# Side-chain changes in a minibinder against a DUF3052 protein

The target was a DUF3052 domain-containing protein from Actinomycetes, and the sequence used may represent one domain of it.

Target sequence: MGLAKDDLVLEVGRDNDCDSTLRDQIMAITGTTFLEGSTSEVVDAVIIWWRDGDGDLVDELMDGLTYLSETGPIWVLTPKAGRAGHVEPSDIQDAAPIAGLSVTSTIALAKDWTATRLVARKAGKR

Starting minibinder, 86 residues: SNEEKEKLLKRLKLIKRIFYVFAYYLIEYEEAGNKKMERIAIRFLFKLYEKFQELVEIYRSLGDTPELRREILELIKVFKYHLGVQ

Here is the predicted structure of the unmutated complex.
């Protein structure tokens, strides 16, 4: 996931279905605990646990962007196919450009979750 | 503290960067006649304005620096010009 020691990570959408092993692995790498939406910090990465039915993905991406450093990624974690709350890859691909983001990779990061990496597009034309 | 002032400055610069990205997209949507995406972009720009107002309240509690004042004044102009607020 390209995370480093001392990185600040905003976590959105935490619930009992989240992968605790992945959360622990991220905190072990960064040495920091997850921040929440009440933080005053600019963060180095945003992680969003997103299930079908959680609302408007574009809104959540936009909210995350208001905290995210200019070079940092947003990771959208969605349930895999066949799981409750499964999200079609096209829904993420369609949402990203609306929020000013580009999809750079999709990986099976945890047993029940697919991770999609989004990064900010350059401001203005190009 | 100086640390809190630096955090605020970073947040203000972030708001400004995102505003210009979405203002650019708004223009593209208008030219394409995409009314749905126009409304979404405008809604987000107003969300940025709300975040900016929150940061202004923090600014008032922390005390002034030339850098913070410049960013605040620039953002006031940007929001007023493009959204007709304040």
């Amino acid at each position: 996931m390209g995370l480093a020691k001392d990185d600040l990570v905003l976590e959105v959408g935490r619930d009992n279905d989240c992968d605790s092993t992945l959360r622990d692995q991220i905190m072990a790498i960064t040495g920091t605990t997850f921040l929440e939406g009440s933080t005053s910090e600019v963060v180095d990465a945003v992680i969003i646990w997103w299930r079908d039915g959680d609302g408007d993905l574009v809104d959540e991406l936009m909210d995350g962007l208001t905290y995210l450093s200019e070079t940092g990624p947003i990771w959208v974690l969605t349930p895999k196919a066949g799981r409750a709350g499964h999200v079609e890859p096209s829904d993420i691909q369609d949402a990203a450009p609306i929020a000013g983001l580009s999809v750079t990779s999709t990986i099976a990061l945890a047993k029940d979750w697919t991770a999609t990496r989004l990064v900010a597009r350059k401001a203005g034309k190009r | 503290s100086n640390e809190e002032k630096e955090k605020l400055l970073k947040r203000l610069k972030l708001i400004k960067r995102i505003f210009y990205v979405f203002a650019y997209y708004l223009i593209e949507y208008e030219e394409a006649g995409n009314k749905k995406m126009e409304r979404i972009a405008i809604r987000f720009l107003f969300k940025l304005y709300e975040k900016f107002q929150e940061l202004v309240e923090i600014y008032r509690s922390l005390g002034d620096t030339p850098e913070l004042r410049r960013e605040i004044l620039e953002l006031i102009k940007v929001f007023k010009y493009h959204l007709g607020v304040q």

The site comprised two helical stretches of the target, V58 to Y67 and P97 to A99, and loops bearing T39 to V42, L68 to E70, G100, R121 and A123. The binder faced it with its first two helices. All structures and shifts in binding described here were computed, and none was measured.

Each mutant was made from, and compared with, the best binder so far, called the baseline.

## M37L

The first change, M37L in helix 2, was predicted to be beneficial. Methionine had rested against target I98, and leucine kept that contact. Being less flexible, leucine may have offered the same hydrophobic surface at a lower cost in ordering the side chain. This mutant became the baseline.

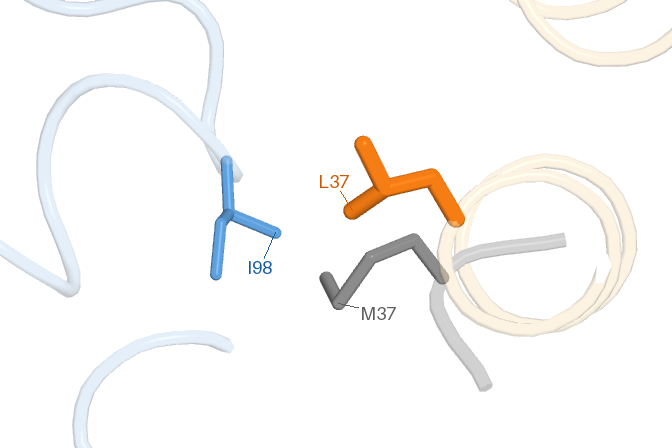
M37L beside target I98, with the old side chain in gray, the new one in orange and target residues in blue. Each close-up shows one of several predicted models, with close polar atoms joined by dashes; the text goes by what most predictions agree on, which may be fewer bonds.

## I42R

I42R, also in helix 2, brought a predicted gain. Neither residue made steady contact with the target, and binder K51 lost its hydrogen bond to target Y67, so the contacts did not explain the result. Arginine may simply have suited a position outside the interface. It was carried forward with L37.

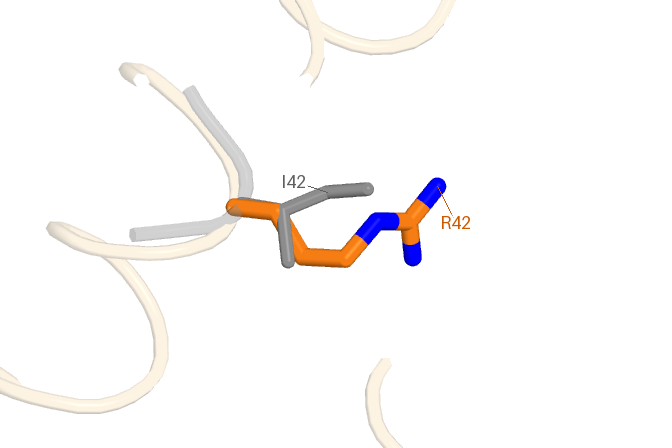
I42R, with no target residue close enough to be drawn.

## Y24D and K47I

Combining Y24D in helix 1 with K47I in helix 2 gave a mutant predicted to bind far worse. Y24 had lain against target G124 and K47 had grazed target D59, whereas neither replacement held a contact. Binder I40 also parted from target M62. Adding an acid and removing a base may have been unfavorable against this acidic site, though the two effects could not be separated. Both changes were discarded.

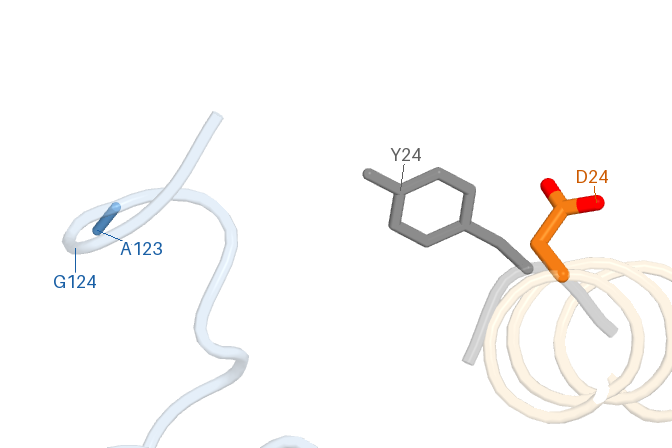
Y24D with target A123 and G124.

## N2D, L14N and R42I

The predicted effect of N2D and L14N in helix 1, together with the reversion R42I, was negative. Positions 2 and 42 stayed clear of the target. L14 had nestled among target V42, T66, Y67 and L68, but asparagine kept only V42 and a hydrogen bond to the L68 backbone.

Binder R11 and Y25 gained hydrogen bonds to the target backbone, while binder I18 shifted from target L65 to T66 and binder F22 lost target M62. The new polar bonds may not have repaid the lost packing, although undoing I42R could also have contributed. The baseline stood.

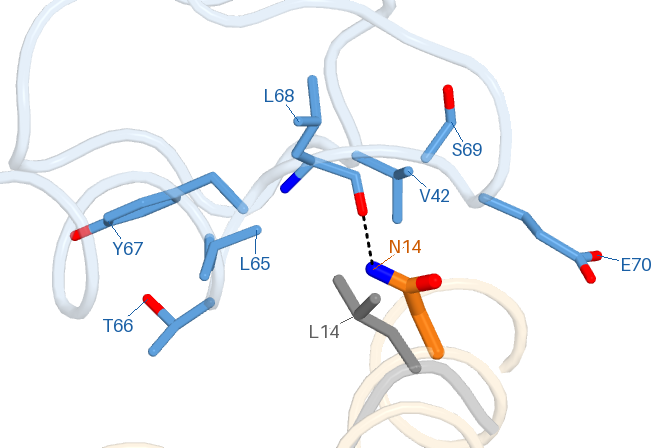
L14N with target V42 and L65 to E70.

## F22I

F22I, in helix 1, produced a large predicted loss. Phenylalanine had spanned a hydrophobic patch formed by target M62, L65 and A99, while isoleucine only brushed target G100. Binder F44 moved from target T66 toward L65 and A99, and binder Y25 and I40 lost target G100 and M62, respectively. The shorter, branched side chain apparently could not fill the space of the ring, and F22 was retained.

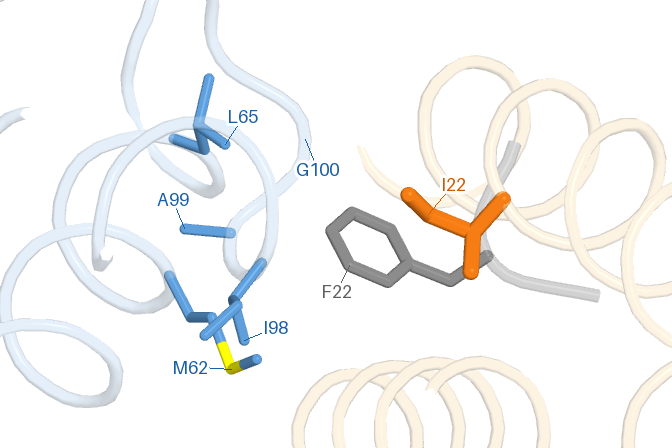
F22I with target M62, L65, I98, A99 and G100.

## F44T

The helix 2 change F44T was predicted to be strongly deleterious. F44 had covered target M62 and T66, adjoining the patch occupied by binder F22. The mutant could not be placed reliably on the target, so its contacts were unknown. A small, polar threonine would probably leave much of that surface uncovered. The baseline kept F44.

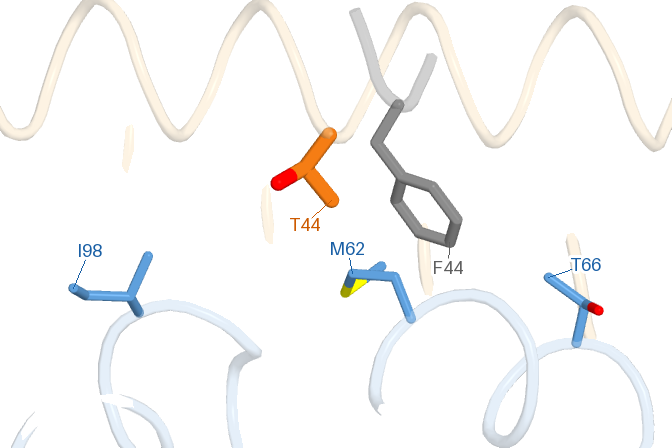
F44T with target M62, T66 and I98.

## R17E and Y24N

With R17E and Y24N, both in helix 1, the design was predicted to bind much worse. R17 had lain against target E70, and glutamate put a like charge beside that acid. N24 lost the contact with target G124. Elsewhere, binder I40 left target M62, and binder K51 regained its hydrogen bond to target Y67. Repulsion from E70 was a plausible cause, but was not tested alone. Neither change was kept.

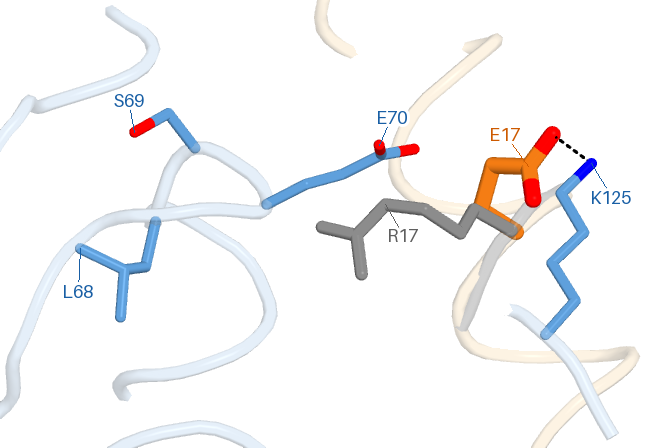
R17E with target L68, S69, E70 and K125.

## L14M and R17E

Pairing L14M with R17E led to a large predicted loss. In the baseline, L14 had met target V42, T66, Y67 and L68, and R17 had met target E70, but the mutant's position on the target was too uncertain to assign contacts. The recurrence of R17E strengthened the case against an acid there and left the effect of methionine unresolved. The pair was set aside.

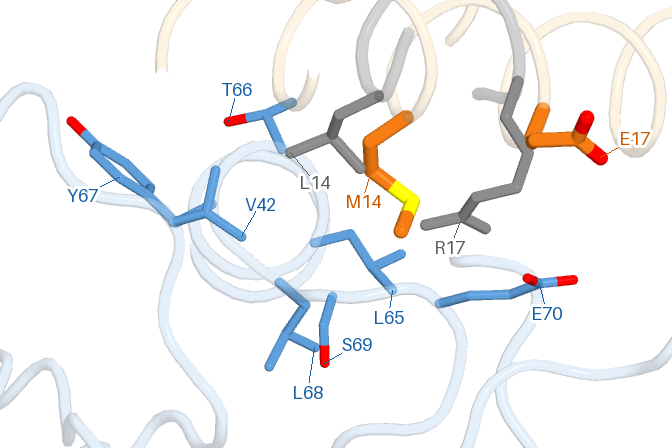
L14M and R17E with target V42 and L65 to E70.

## Y24F

Y24F was predicted to be roughly neutral. Tyrosine had touched target G124, whereas phenylalanine made only glancing contact with target R126. Neither the hydroxyl group nor the G124 contact therefore seemed to contribute much. The baseline was unchanged.

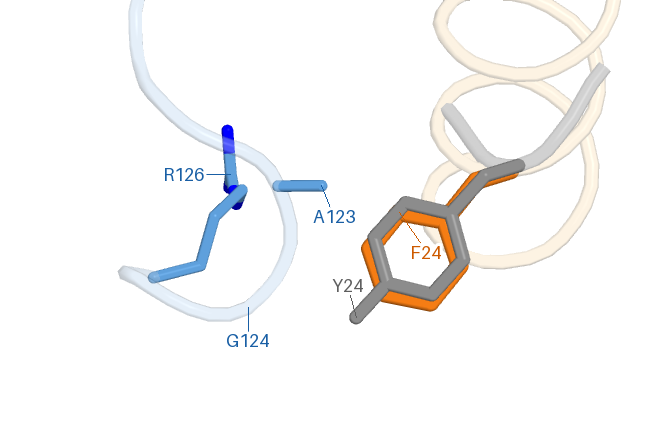
Y24F with target A123, G124 and R126.

## F22N

For F22N, the predicted effect was strongly negative. Asparagine gave up target M62, L65 and A99 and scarcely reached target R121. Binder Y25, L37 and I40 lost their contacts with target G100, I98 and M62, respectively. Additions elsewhere, including a hydrogen bond from binder E4 to target S40, did not appear to compensate. A small amide was presumably a poor match for this broad nonpolar patch, and it was rejected.

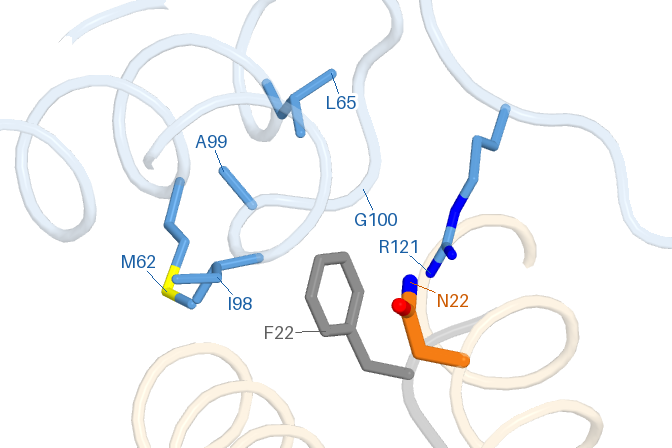
F22N with target M62, L65, I98, A99, G100 and R121.

## K51E

The charge reversal K51E, in helix 2, was predicted to be highly deleterious. K51 had formed a salt bridge with target D63 while lying along target T66. No dependable arrangement of the mutant complex emerged, but glutamate would be expected to turn attraction to D63 into repulsion. Lysine remained in the baseline.

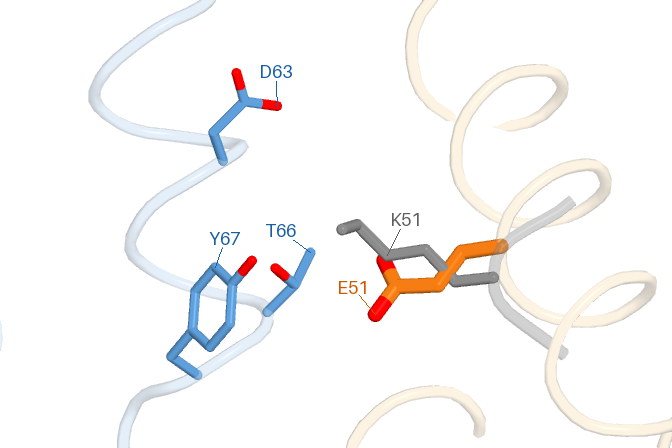
K51E with target D63, T66 and Y67.

## V21M and Y25F

The mutant carrying V21M and Y25F in helix 1 was predicted to bind better. V21 had made no steady contact, while the longer methionine lightly touched target G100, A120 and R121. F25 preserved the tyrosine's packing against target G100 and R121. Added reach at 21 or a less polar ring at 25 could have helped, but neither was tested separately. Both entered the baseline.

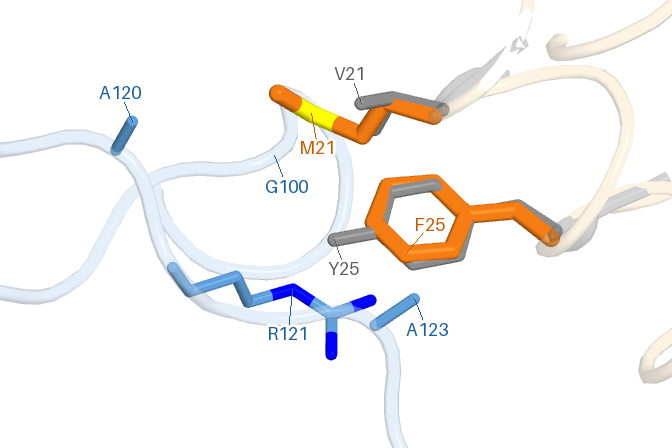
V21M and Y25F with target G100, A120, R121 and A123.

## F22M

F22M resulted in a large predicted loss. In the new baseline, F22 had rested on target M62 and A99. Methionine only skimmed target I98, and binder I40 again lost target M62. Taken with the isoleucine and asparagine mutants, this suggested that the patch required the breadth of an aromatic ring as well as hydrophobicity. F22 stayed.

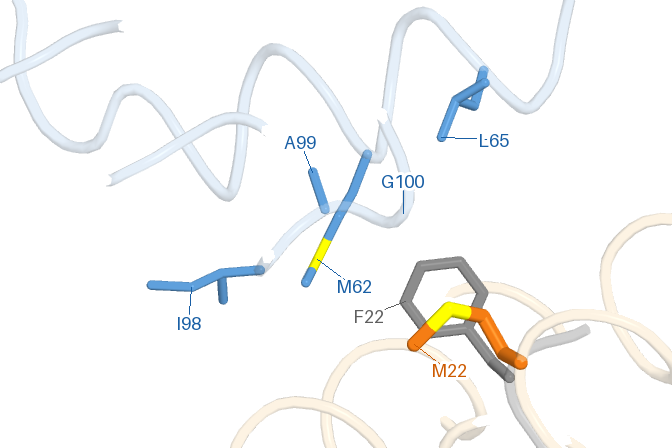
F22M with target M62, L65, I98, A99 and G100.

## L14E and E28R

Together, the helix 1 changes L14E and E28R were predicted to make binding far worse. L14 had been surrounded by target V42, T66, Y67 and L68, and E28 had lain at the fringe of target G124 and K125. The mutant could not be modelled in place with any certainty. Burying a carboxylate at 14 could have been costly, as could bringing arginine near target K125. Neither was carried forward.

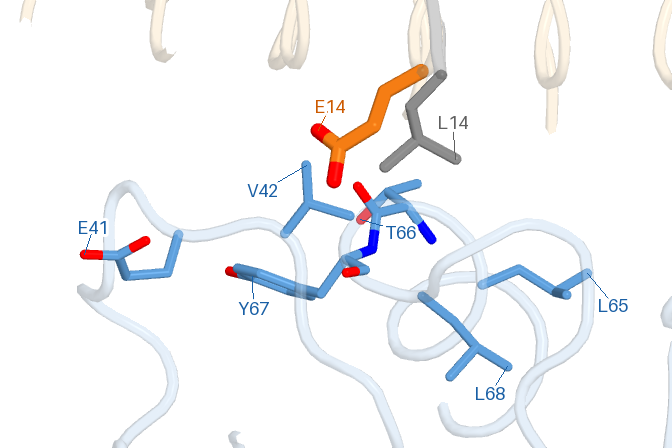
L14E, laid onto the earlier design's pose, with target E41, V42 and L65 to L68.

## L14V, I18V and I27K

The predicted effect of L14V, I18V and I27K, all in helix 1, was positive. V14 kept target V42 and T66 but released Y67 and L68, while binder R11 gained contacts with target V42 and Y67. V18 met target L65 as isoleucine had, and position 27 remained outside the interface. The smaller nonpolar side chains may have let the helix settle more favorably, or lysine may have suited an exposed position. All three were adopted, with their separate contributions unknown.

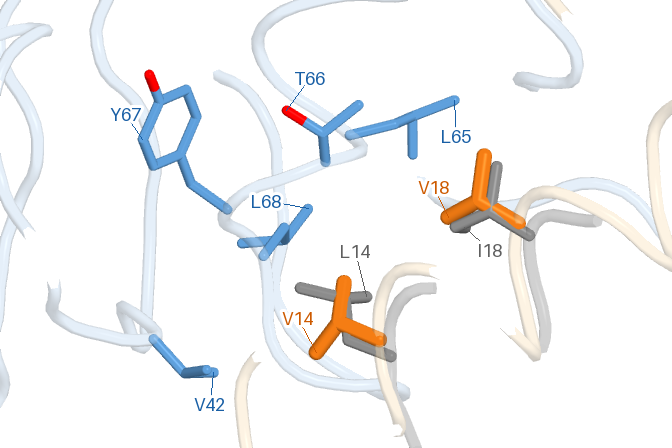
L14V and I18V with target V42 and L65 to L68.

## Y24G

Y24G left predicted binding about the same. Y24 no longer held a steady target contact in this baseline, and glycine made none, although binder Y29 gained a hydrogen bond to target R121. The ring thus seemed dispensable, which suggested that its removal did not by itself explain the earlier losses involving Y24D and Y24N. The baseline was retained.

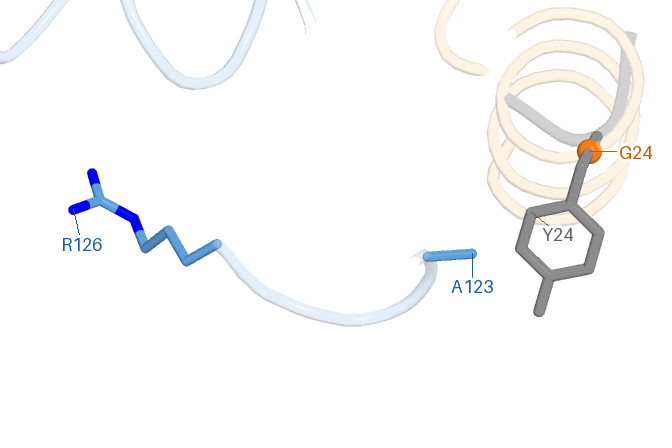
Y24G with target A123 and R126.

## The final design

The best design was the baseline established by L14V, I18V and I27K, which also carried M37L, I42R, V21M and Y25F. It was predicted to bind far better than the starting binder, and its interface was modelled with confidence.

Final sequence: SNEEKEKLLKRLKVIKRVFYMFAYFLKEYEEAGNKKLERIARRFLFKLYEKFQELVEIYRSLGDTPELRREILELIKVFKYHLGVQ

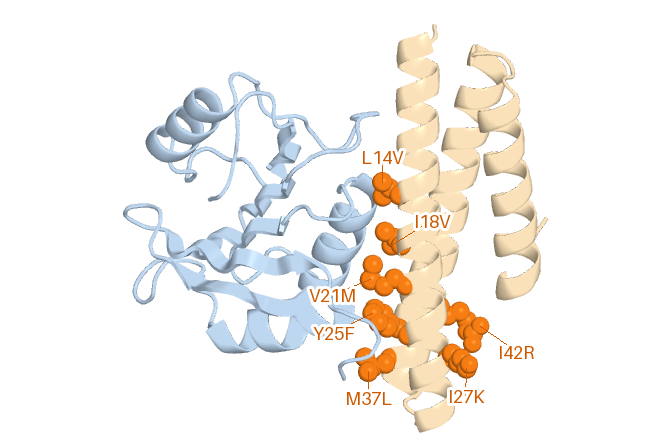
The final complex, with the target in pale blue, the binder in pale orange and side chains differing from the start as orange spheres.

## What the target asks of a binder

The predictions favored an aromatic center, with binder F22 over target M62, L65 and A99, and binder F44 over target M62 and T66. Nonpolar side chains surrounded it: binder L37 and I40 at target I98, F25 at target G100 and R121, V18 at target L65, and V14 at target V42 and T66. Support for the valines, F25 and the neighboring M21 came only from combined changes.

At the rim, the predictions favored basic residues facing target acids, most clearly binder K51 at D63 and probably binder R17 at E70. Binder K7 also formed a salt bridge with target E41, and binder R11 engaged target T39, S40, V42 and Y67, though neither was varied. Away from the interface, arginine was preferred to isoleucine at binder position 42, while position 24 tolerated phenylalanine or glycine.

The predictions argued against replacing the ring at binder position 22 or 44 and against an acid at 51. Less directly, they also disfavored an acid at 17 and polar or charged side chains at 14.